A lysine on a helix of the target, an ester cyclase, stood out in the binding site, where loops from both chains of an antibody Fv converged on it. All structures and changes in binding described here were computed from predicted interfaces, and none was measured.

Target sequence: MLTDSETQIVDRYVEEILSDDNFAVADEILAPDFVIHGLQTLRGRESFIEVQSTVLRKAFPDLTFDVEDMFGDGNKVGVRATIRGTHQGEYLGIAATGRQVEVETTMILRVSDGQIEEVWPVMDSLTWFQQLGAVPTMDWQEEE

Starting design: VH: QVQLQESGPGLVKPSQTLSLTCSFSGFPFNNIYINIGWIRQPSGKGLEWLAYINVGGITTYNPSLKSRLTISKDTSKNQVSLKITSVTAADTAVYFCARALSADAQYWGQGTLVTVSS VL: DIQMTQSTSSLSASVGDRVTITCRASQRIAKYVAWYQQKPGKAVKLLIYYLSLLRSGVPSRFSGSGSGTDYTLTISSLQQEDFATYFCQQVLSDPYTFGQGTKLEIK

In silico complex, binder last:
Amino acid sequence: MLTDSETQIVDRYVEEILSDDNFAVADEILAPDFVIHGLQTLRGRESFIEVQSTVLRKAFPDLTFDVEDMFGDGNKVGVRATIRGTHQGEYLGIAATGRQVEVETTMILRVSDGQIEEVWPVMDSLTWFQQLGAVPTMDWQEEE
Amino acid sequence: QVQLQESGPGLVKPSQTLSLTCSFSGFPFNNIYINIGWIRQPSGKGLEWLAYINVGGITTYNPSLKSRLTISKDTSKNQVSLKITSVTAADTAVYFCARALSADAQYWGQGTLVTVSS
Amino acid sequence: DIQMTQSTSSLSASVGDRVTITCRASQRIAKYVAWYQQKPGKAVKLLIYYLSLLRSGVPSRFSGSGSGTDYTLTISSLQQEDFATYFCQQVLSDPYTFGQGTKLEIK
């Protein structure tokens, strides 16, 4: 069962940290030993904040995460969200393209003592890099 | 503990190729957000960013020097190397290895002085 | 290329002073400024990233701010160990250029 406190802390994470870059409240939301297992595993609040601010926000200044579903069981919260943004800065060696990105992500969050301790996101990375023009779009109808 | 150690020739003659190696430890080089690279400082002067490389082999170069720079990695040895061709006295500097998340360098080596002199 | 200008090359101050070091970007760089401290014979230290975020282990007397193209590093109460050269860097786009440095000296 998803509790009101779990809903609140996960909503704050998605809205304030992921979408709004309000890192001043990171100590309220994220545990000191926070870990996120995204495209790369990032250990500690600082390494996560640096990637979010200096890699993701730099490349996608308008980046948002929009929650579509949320549910819980025990100390785990599951979220389905849509990531949206415009590629306006350098990202992992890919120069700004001006392209729009819109991909689905799911995440499992472990919550304890009113803070998020660990996150397992899974993003549709193939679509993400295809939308950026870094990976070709496949033609499923013919082999050529 | 993150450690970066520069290794270089100390003295290089004009027109030769300067080769530098950074040996690093205390972290796995398997994170695509991590760049390892080179920043230099001529004596009594400011800092100049040269190049970064990530584990995937994606490189970025200072455009003013790009024609003379080659950055490479040897992941099995935990090393990143820089070559600068056709050196002149203007290439005399302390050369720092740095590890950055994105572009801002979180960890710096102590630097190695390279003098270009005939 | 984005140029970073630290118009003050040297600044004298006493222990306990509030010190402000300024940096101007040649174009908008939003929050993509970092500040570094360099002491002779020591490795360079990152102090501040993303305009105003302190790196772990950096004393709270350091702060960063700015808007538009004007950026500042502030030391609220100068300590003996803070006498050093300070560089700003733009980290928006390559080449990741540095300011010329501001040397903070004992008055």

Binder residues are marked HC (heavy chain) or LC (light chain), and unmarked residues, such as that lysine, K58, belong to the target. Numbering runs sequentially along each chain and follows no antibody scheme. Each variant was made from the best design up to that point, termed the parent.

## Variant 1: HC Y33V/LC L53F

HC Y33, in CDR-H1, lay against Q40, V51, V55 and L92, while LC L53, in CDR-L2, touched F23. Compared with the parent, HC Y33V/LC L53F produced far looser predicted binding. The valine reached only L92, although the phenylalanine kept F23 and added I49. Hydrogen bonds from the HC I32 backbone to Q40 and from LC Y50 to D21 disappeared. Both chains seemed to fit less well, but the effects of the two replacements could not be separated.

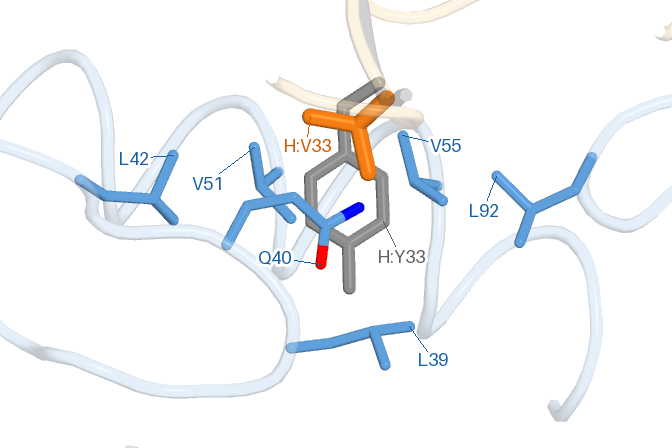
HC Y33V is shown with the old side chain in gray, the new one in orange, and target residues including Q40, V51, V55 and L92 in blue. Throughout, dashed lines are the polar contacts of just the one model drawn; some don't hold up in repeat predictions, and the text doesn't count them.

## Variant 2: HC Y33D

Aspartate replaced the same tyrosine, beside Q40, V51, V55 and L92. Upon HC Y33D, the complex was predicted to form less readily. The aspartate touched only V51, and the HC I32 hydrogen bond to Q40 was lost, though LC K31 gained a salt bridge with D21. Placing a charge against this largely nonpolar patch probably carried a desolvation cost.

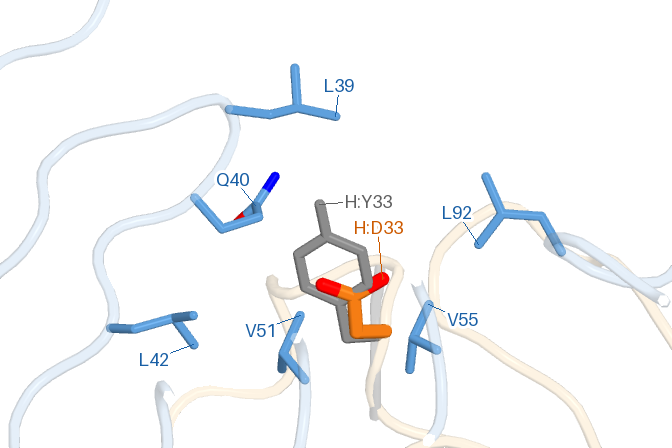
HC Y33D is shown beside Q40, V51, V55 and L92.

## Variant 3: HC I58L

HC I58, in CDR-H2, rested on L92. The binder bearing HC I58L performed like the parent in the model and was not kept. The leucine contacted neighboring G93 instead, suggesting that this target loop accepted either isomer.

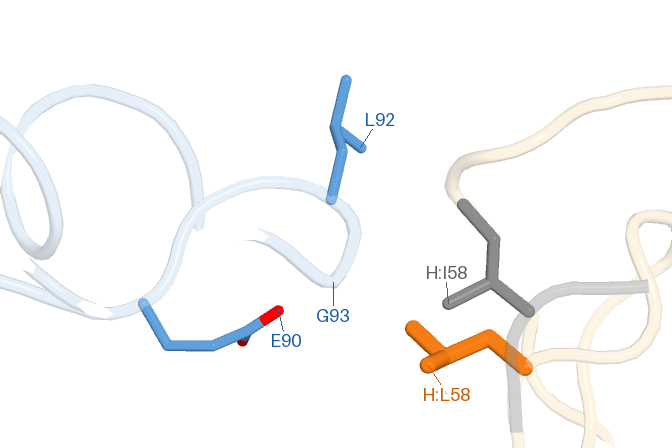
HC I58L is shown with E90, L92 and G93.

## Variant 4: HC Y33A

HC Y33A removed the ring that spanned Q40, V51, V55 and L92. The computed effect was inconsequential, and the parent was retained. The alanine touched V55 alone and HC I32 lost its hold on Q40, but HC L101 gained contact with T54 and V55, which may have compensated. Neither the ring nor the backbone hydrogen bond to Q40 appeared indispensable.

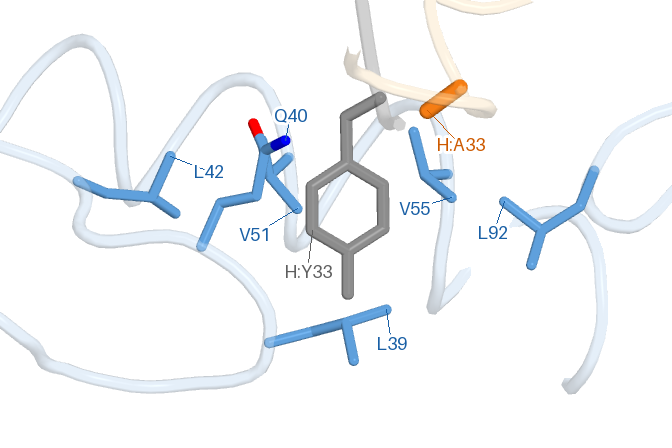
HC Y33A is shown among Q40, V51, V55 and L92.

## Variant 5: HC Y33G/LC Y50D

Two tyrosines were replaced: HC Y33 on the nonpolar patch, and LC Y50 in CDR-L2, which hydrogen-bonded to D21 and leaned on F23 and S53. Were the binder to carry HC Y33G/LC Y50D, its affinity would be expected to fall steeply. The model could not place this variant reliably, so no contacts could be read. Added flexibility from glycine and repulsion between the aspartate and D21 were possible causes, neither tested alone.

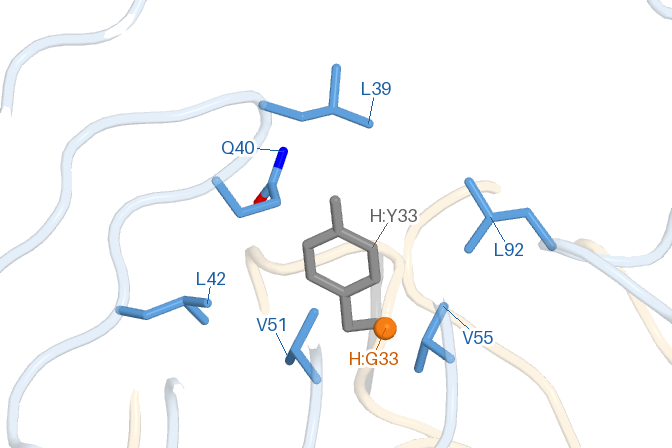
HC Y33G is shown near Q40, V51, V55 and L92, with the variant laid onto the parent's pose.

## Variant 6: HC D104T

HC D104, in CDR-H3, sat close to another acidic residue, E50. Within the binder, HC D104T increased predicted affinity, and this variant became the parent. The threonine only grazed T54. Elsewhere, LC K31 formed a salt bridge with D21, while packing of HC S102 against T54 and LC L92 against K58 was lost. With so little new contact at the replaced position, relief of charge repulsion was the likeliest explanation.

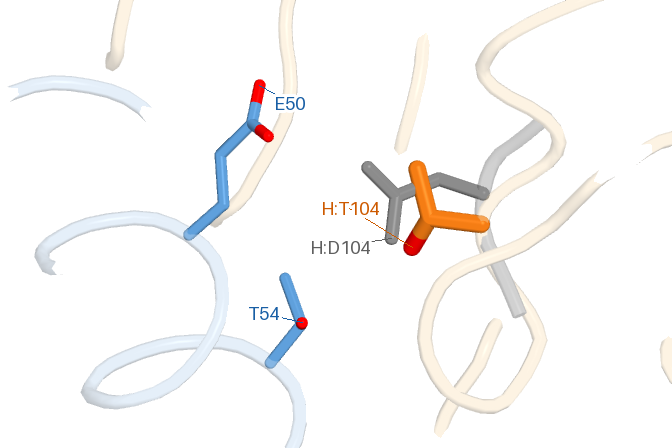
HC D104T is shown with E50 and T54.

## Variant 7: HC Y33W

HC Y33W enlarged the ring facing Q40, V51, V55 and L92. Compared with the parent, it produced equivalent predicted binding and was not carried forward. Tryptophan preserved those contacts and extended to L39 and Y91. Together with the alanine result, this suggested that side-chain size alone mattered little here.

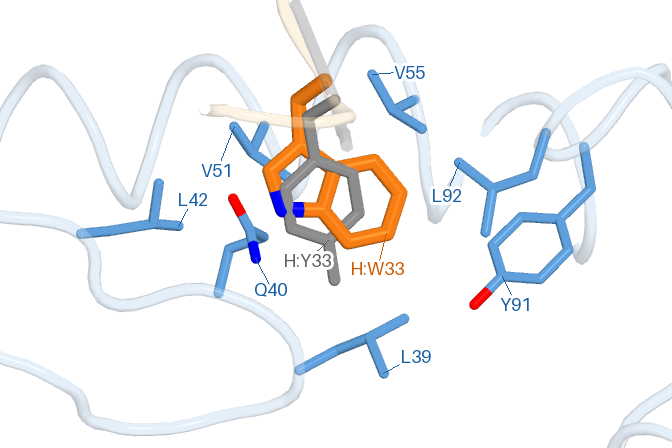
HC Y33W is shown among L39, Q40, V51, V55, Y91 and L92.

## Variant 8: HC N31Y/LC Y49K

HC N31, in CDR-H1, touched Q40, and the framework residue LC Y49 lay against E50. Upon HC N31Y/LC Y49K, the modelled complex formed far less readily. The new tyrosine still met Q40, and the lysine made a salt bridge with E50. However, the LC K31 bridge to D21 was lost, as were contacts of HC Y33 with Q40 and HC L101 with V51. The new ion pair may not have repaid the cost of desolvating a lysine, although either replacement could have been responsible.

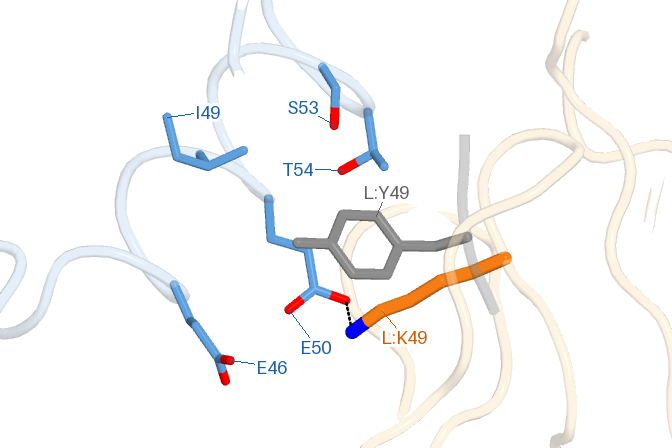
LC Y49K is shown with E46, I49, E50, S53 and T54.

## Variant 9: HC A103N/LC Y32R

HC A103, in CDR-H3, only brushed K58. LC Y32, in CDR-L1, lay along K58 and hydrogen-bonded to the backbone of R57 and K58. The binder bearing HC A103N/LC Y32R was predicted to underperform the parent by a wide margin. The asparagine made little contact, while the arginine pressed against R57 and bonded to the S53 backbone. Links from HC S102 to K58, HC Q106 to E50 and LC K31 to D21 were lost. A positive charge beside R57 and K58 plausibly disturbed the interface, though the asparagine may have contributed.

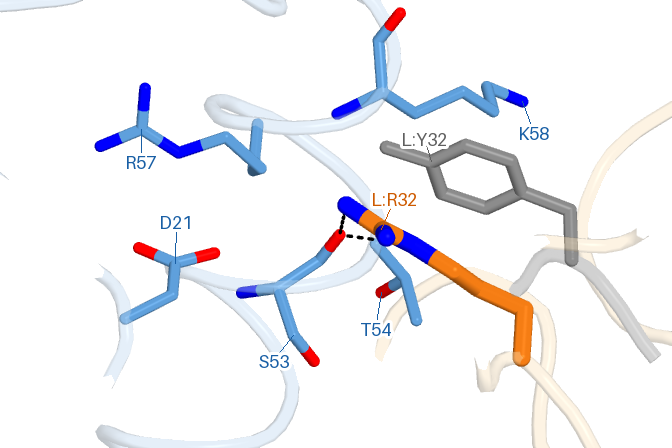
LC Y32R is shown with D21, S53, T54, R57 and K58.

## Variant 10: HC N31Y/HC L101N

HC N31Y, at the Q40 contact, was paired with HC L101N, which replaced a CDR-H3 leucine seated on E50 and V51. The combination was computed to be detrimental. The tyrosine reached L42 as well as Q40, but the asparagine merely skimmed E50, T54 and V55. Lost nonpolar packing on the helix was a reasonable explanation, although no variant isolated it.

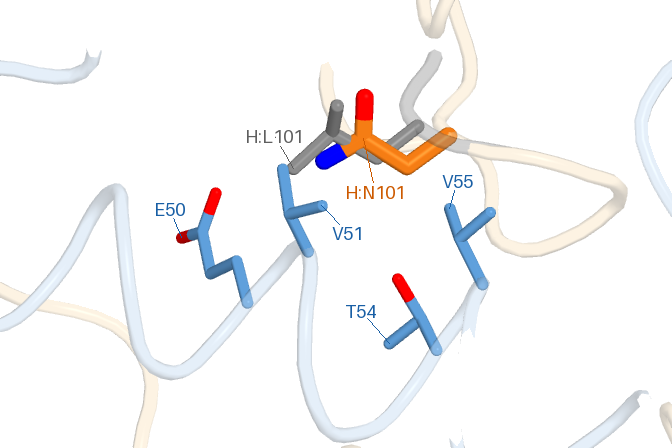
HC L101N is shown with E50, V51, T54 and V55.

## Variant 11: HC T104V/LC Y32F

Both replacements removed a hydroxyl, one from HC T104 at the edge of T54 and one from LC Y32, which bonded to the backbone of R57 and K58. Were the binder to carry HC T104V/LC Y32F, its affinity would be expected to rise, and this variant became the parent. The valine settled against T54, and the phenylalanine contacted R57 and K58 without the hydrogen bonds. LC L92 regained K58, while LC L53 left F23. Better nonpolar packing probably accounted for the gain, which belonged to the pair jointly.

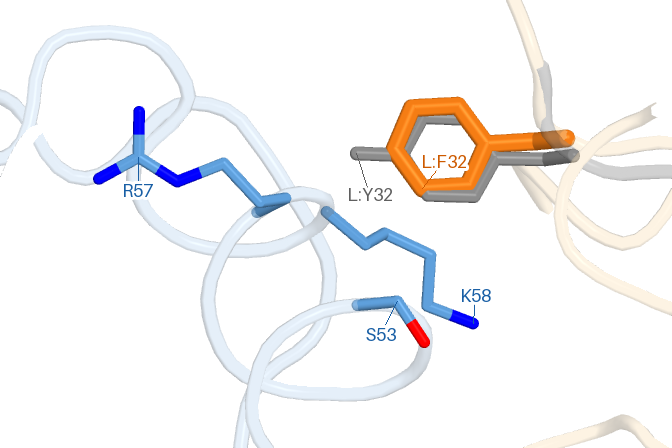
LC Y32F is shown with S53, R57 and K58.

## Variant 12: HC unchanged, LC Y50N

LC Y50 now hydrogen-bonded to D21 and lay across D21, F23, S53 and R57. LC Y50N did not appreciably alter predicted affinity, so the tyrosine stayed. The asparagine touched only S53, and LC S56 lost its hydrogen bond to E46. The contacts did not explain why these losses were tolerated.

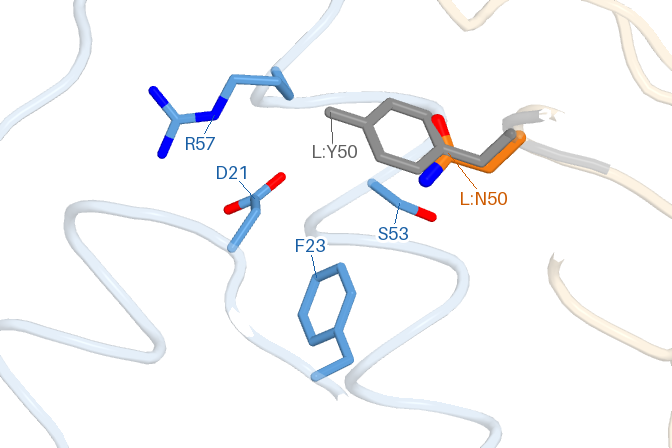
LC Y50N is shown with D21, F23, S53 and R57.

## Variant 13: LC K31R

LC K31, in CDR-L1, formed the salt bridge with D21. Relative to the parent, LC K31R gave equivalent modelled binding and was not adopted. The arginine found no stable partner, and HC I32 lost its packing against Q40. The salt bridge therefore seemed to contribute little, as is common for ion pairs exposed to water.

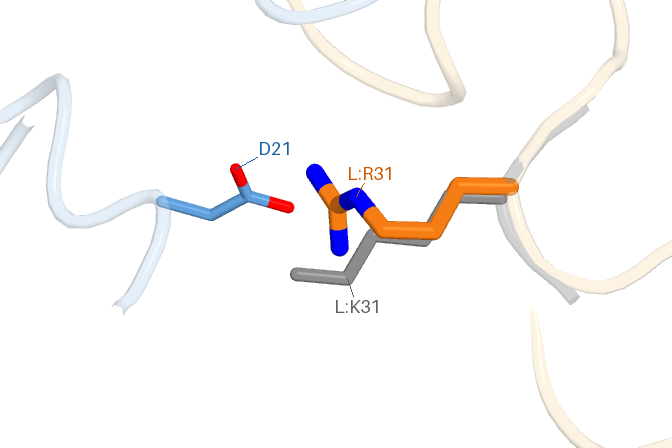
LC K31R is shown with D21.

## Variant 14: LC F32H

Histidine replaced LC F32, which rested against R57 and K58. Upon LC F32H, the complex was predicted to form more readily, and this variant became the parent. The histidine kept only the K58 contact, so added contacts did not account for the gain. A smaller, more polar ring, probably uncharged, may have suited this basic surface better.

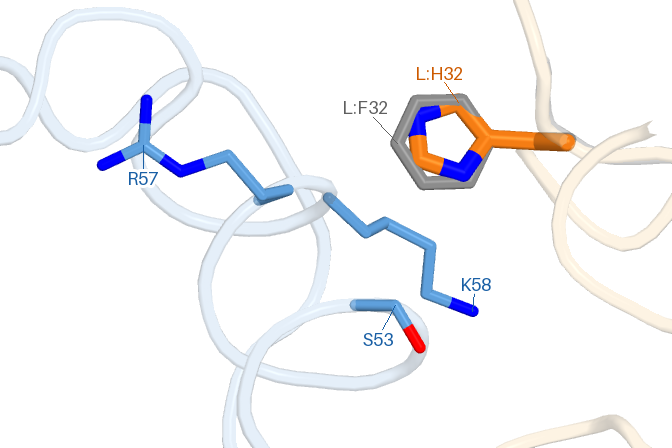
LC F32H is shown beside S53, R57 and K58.

## Variant 15: HC L101N/LC H32R

HC L101 by now covered E50, V51, T54 and V55, and LC H32 lay on K58. The binder bearing HC L101N/LC H32R fell far short of the parent in the prediction. The asparagine hydrogen-bonded to S47 and E50 but gave up V51, T54 and V55. The arginine bridged to D21 yet approached the positive charge of R57, and HC S102 lost its bonds to K58 and E90. Repulsion and lost packing probably outweighed the new polar contacts, in unknown proportions.

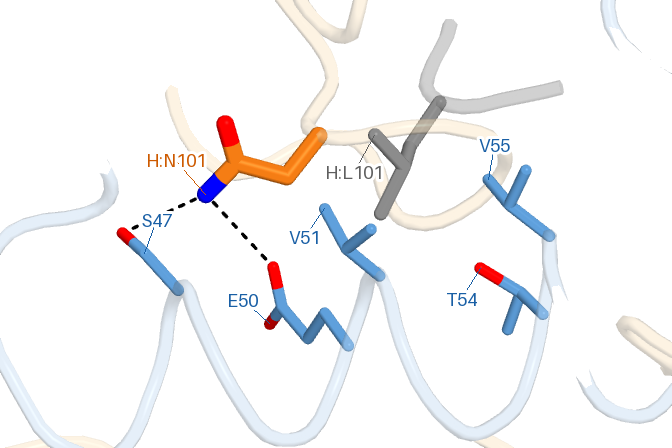
HC L101N is shown with S47, E50, V51, T54 and V55.

## Final design and target preferences

Variant 14 was the best overall. It differed from the start by HC D104V/LC Y32H and was predicted to bind far better, with a confidently modelled interface.

Final sequence: VH: QVQLQESGPGLVKPSQTLSLTCSFSGFPFNNIYINIGWIRQPSGKGLEWLAYINVGGITTYNPSLKSRLTISKDTSKNQVSLKITSVTAADTAVYFCARALSAVAQYWGQGTLVTVSS VL: DIQMTQSTSSLSASVGDRVTITCRASQRIAKHVAWYQQKPGKAVKLLIYYLSLLRSGVPSRFSGSGSGTDYTLTISSLQQEDFATYFCQQVLSDPYTFGQGTKLEIK

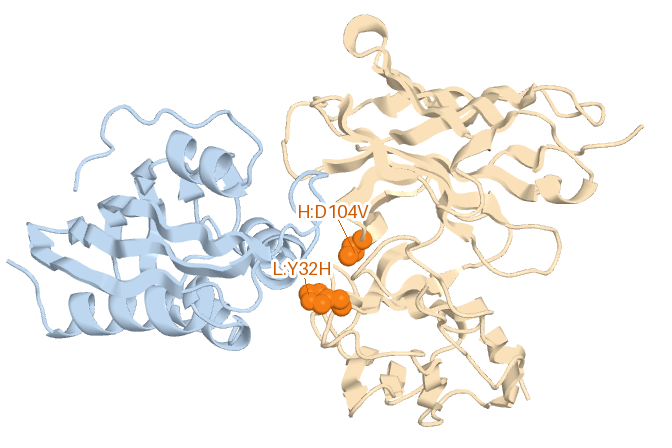
The final complex is shown with the target in pale blue, the binder in pale orange, and the side chains that differ from the start as orange spheres.

The predictions favored uncharged side chains along the target helix from E50 to K58. At HC 104, threonine was preferred to an aspartate near E50, and the best design placed valine on T54. HC L101 supplied nonpolar packing across the helix, and both paired variants with asparagine there lost ground. At LC 32, a ring against K58 was favored, histidine above phenylalanine, whereas both paired variants with arginine fared far worse. Hydrogen bonds surrounded this core, from HC S102 to K58 and E90, HC Q106 to E50, and the LC V91 backbone to K58, though these positions were never varied.

Other positions were more permissive. HC 33 accepted alanine, tyrosine or tryptophan, and single replacements at HC 58, LC 31 and LC 50 changed little. The predictions disfavored acids at HC 33 and HC 104 and, on the weaker evidence of paired replacements, basic residues at LC 32 and LC 49, even when these formed salt bridges. Overall, they favored avoiding poorly placed charges over simply adding contacts.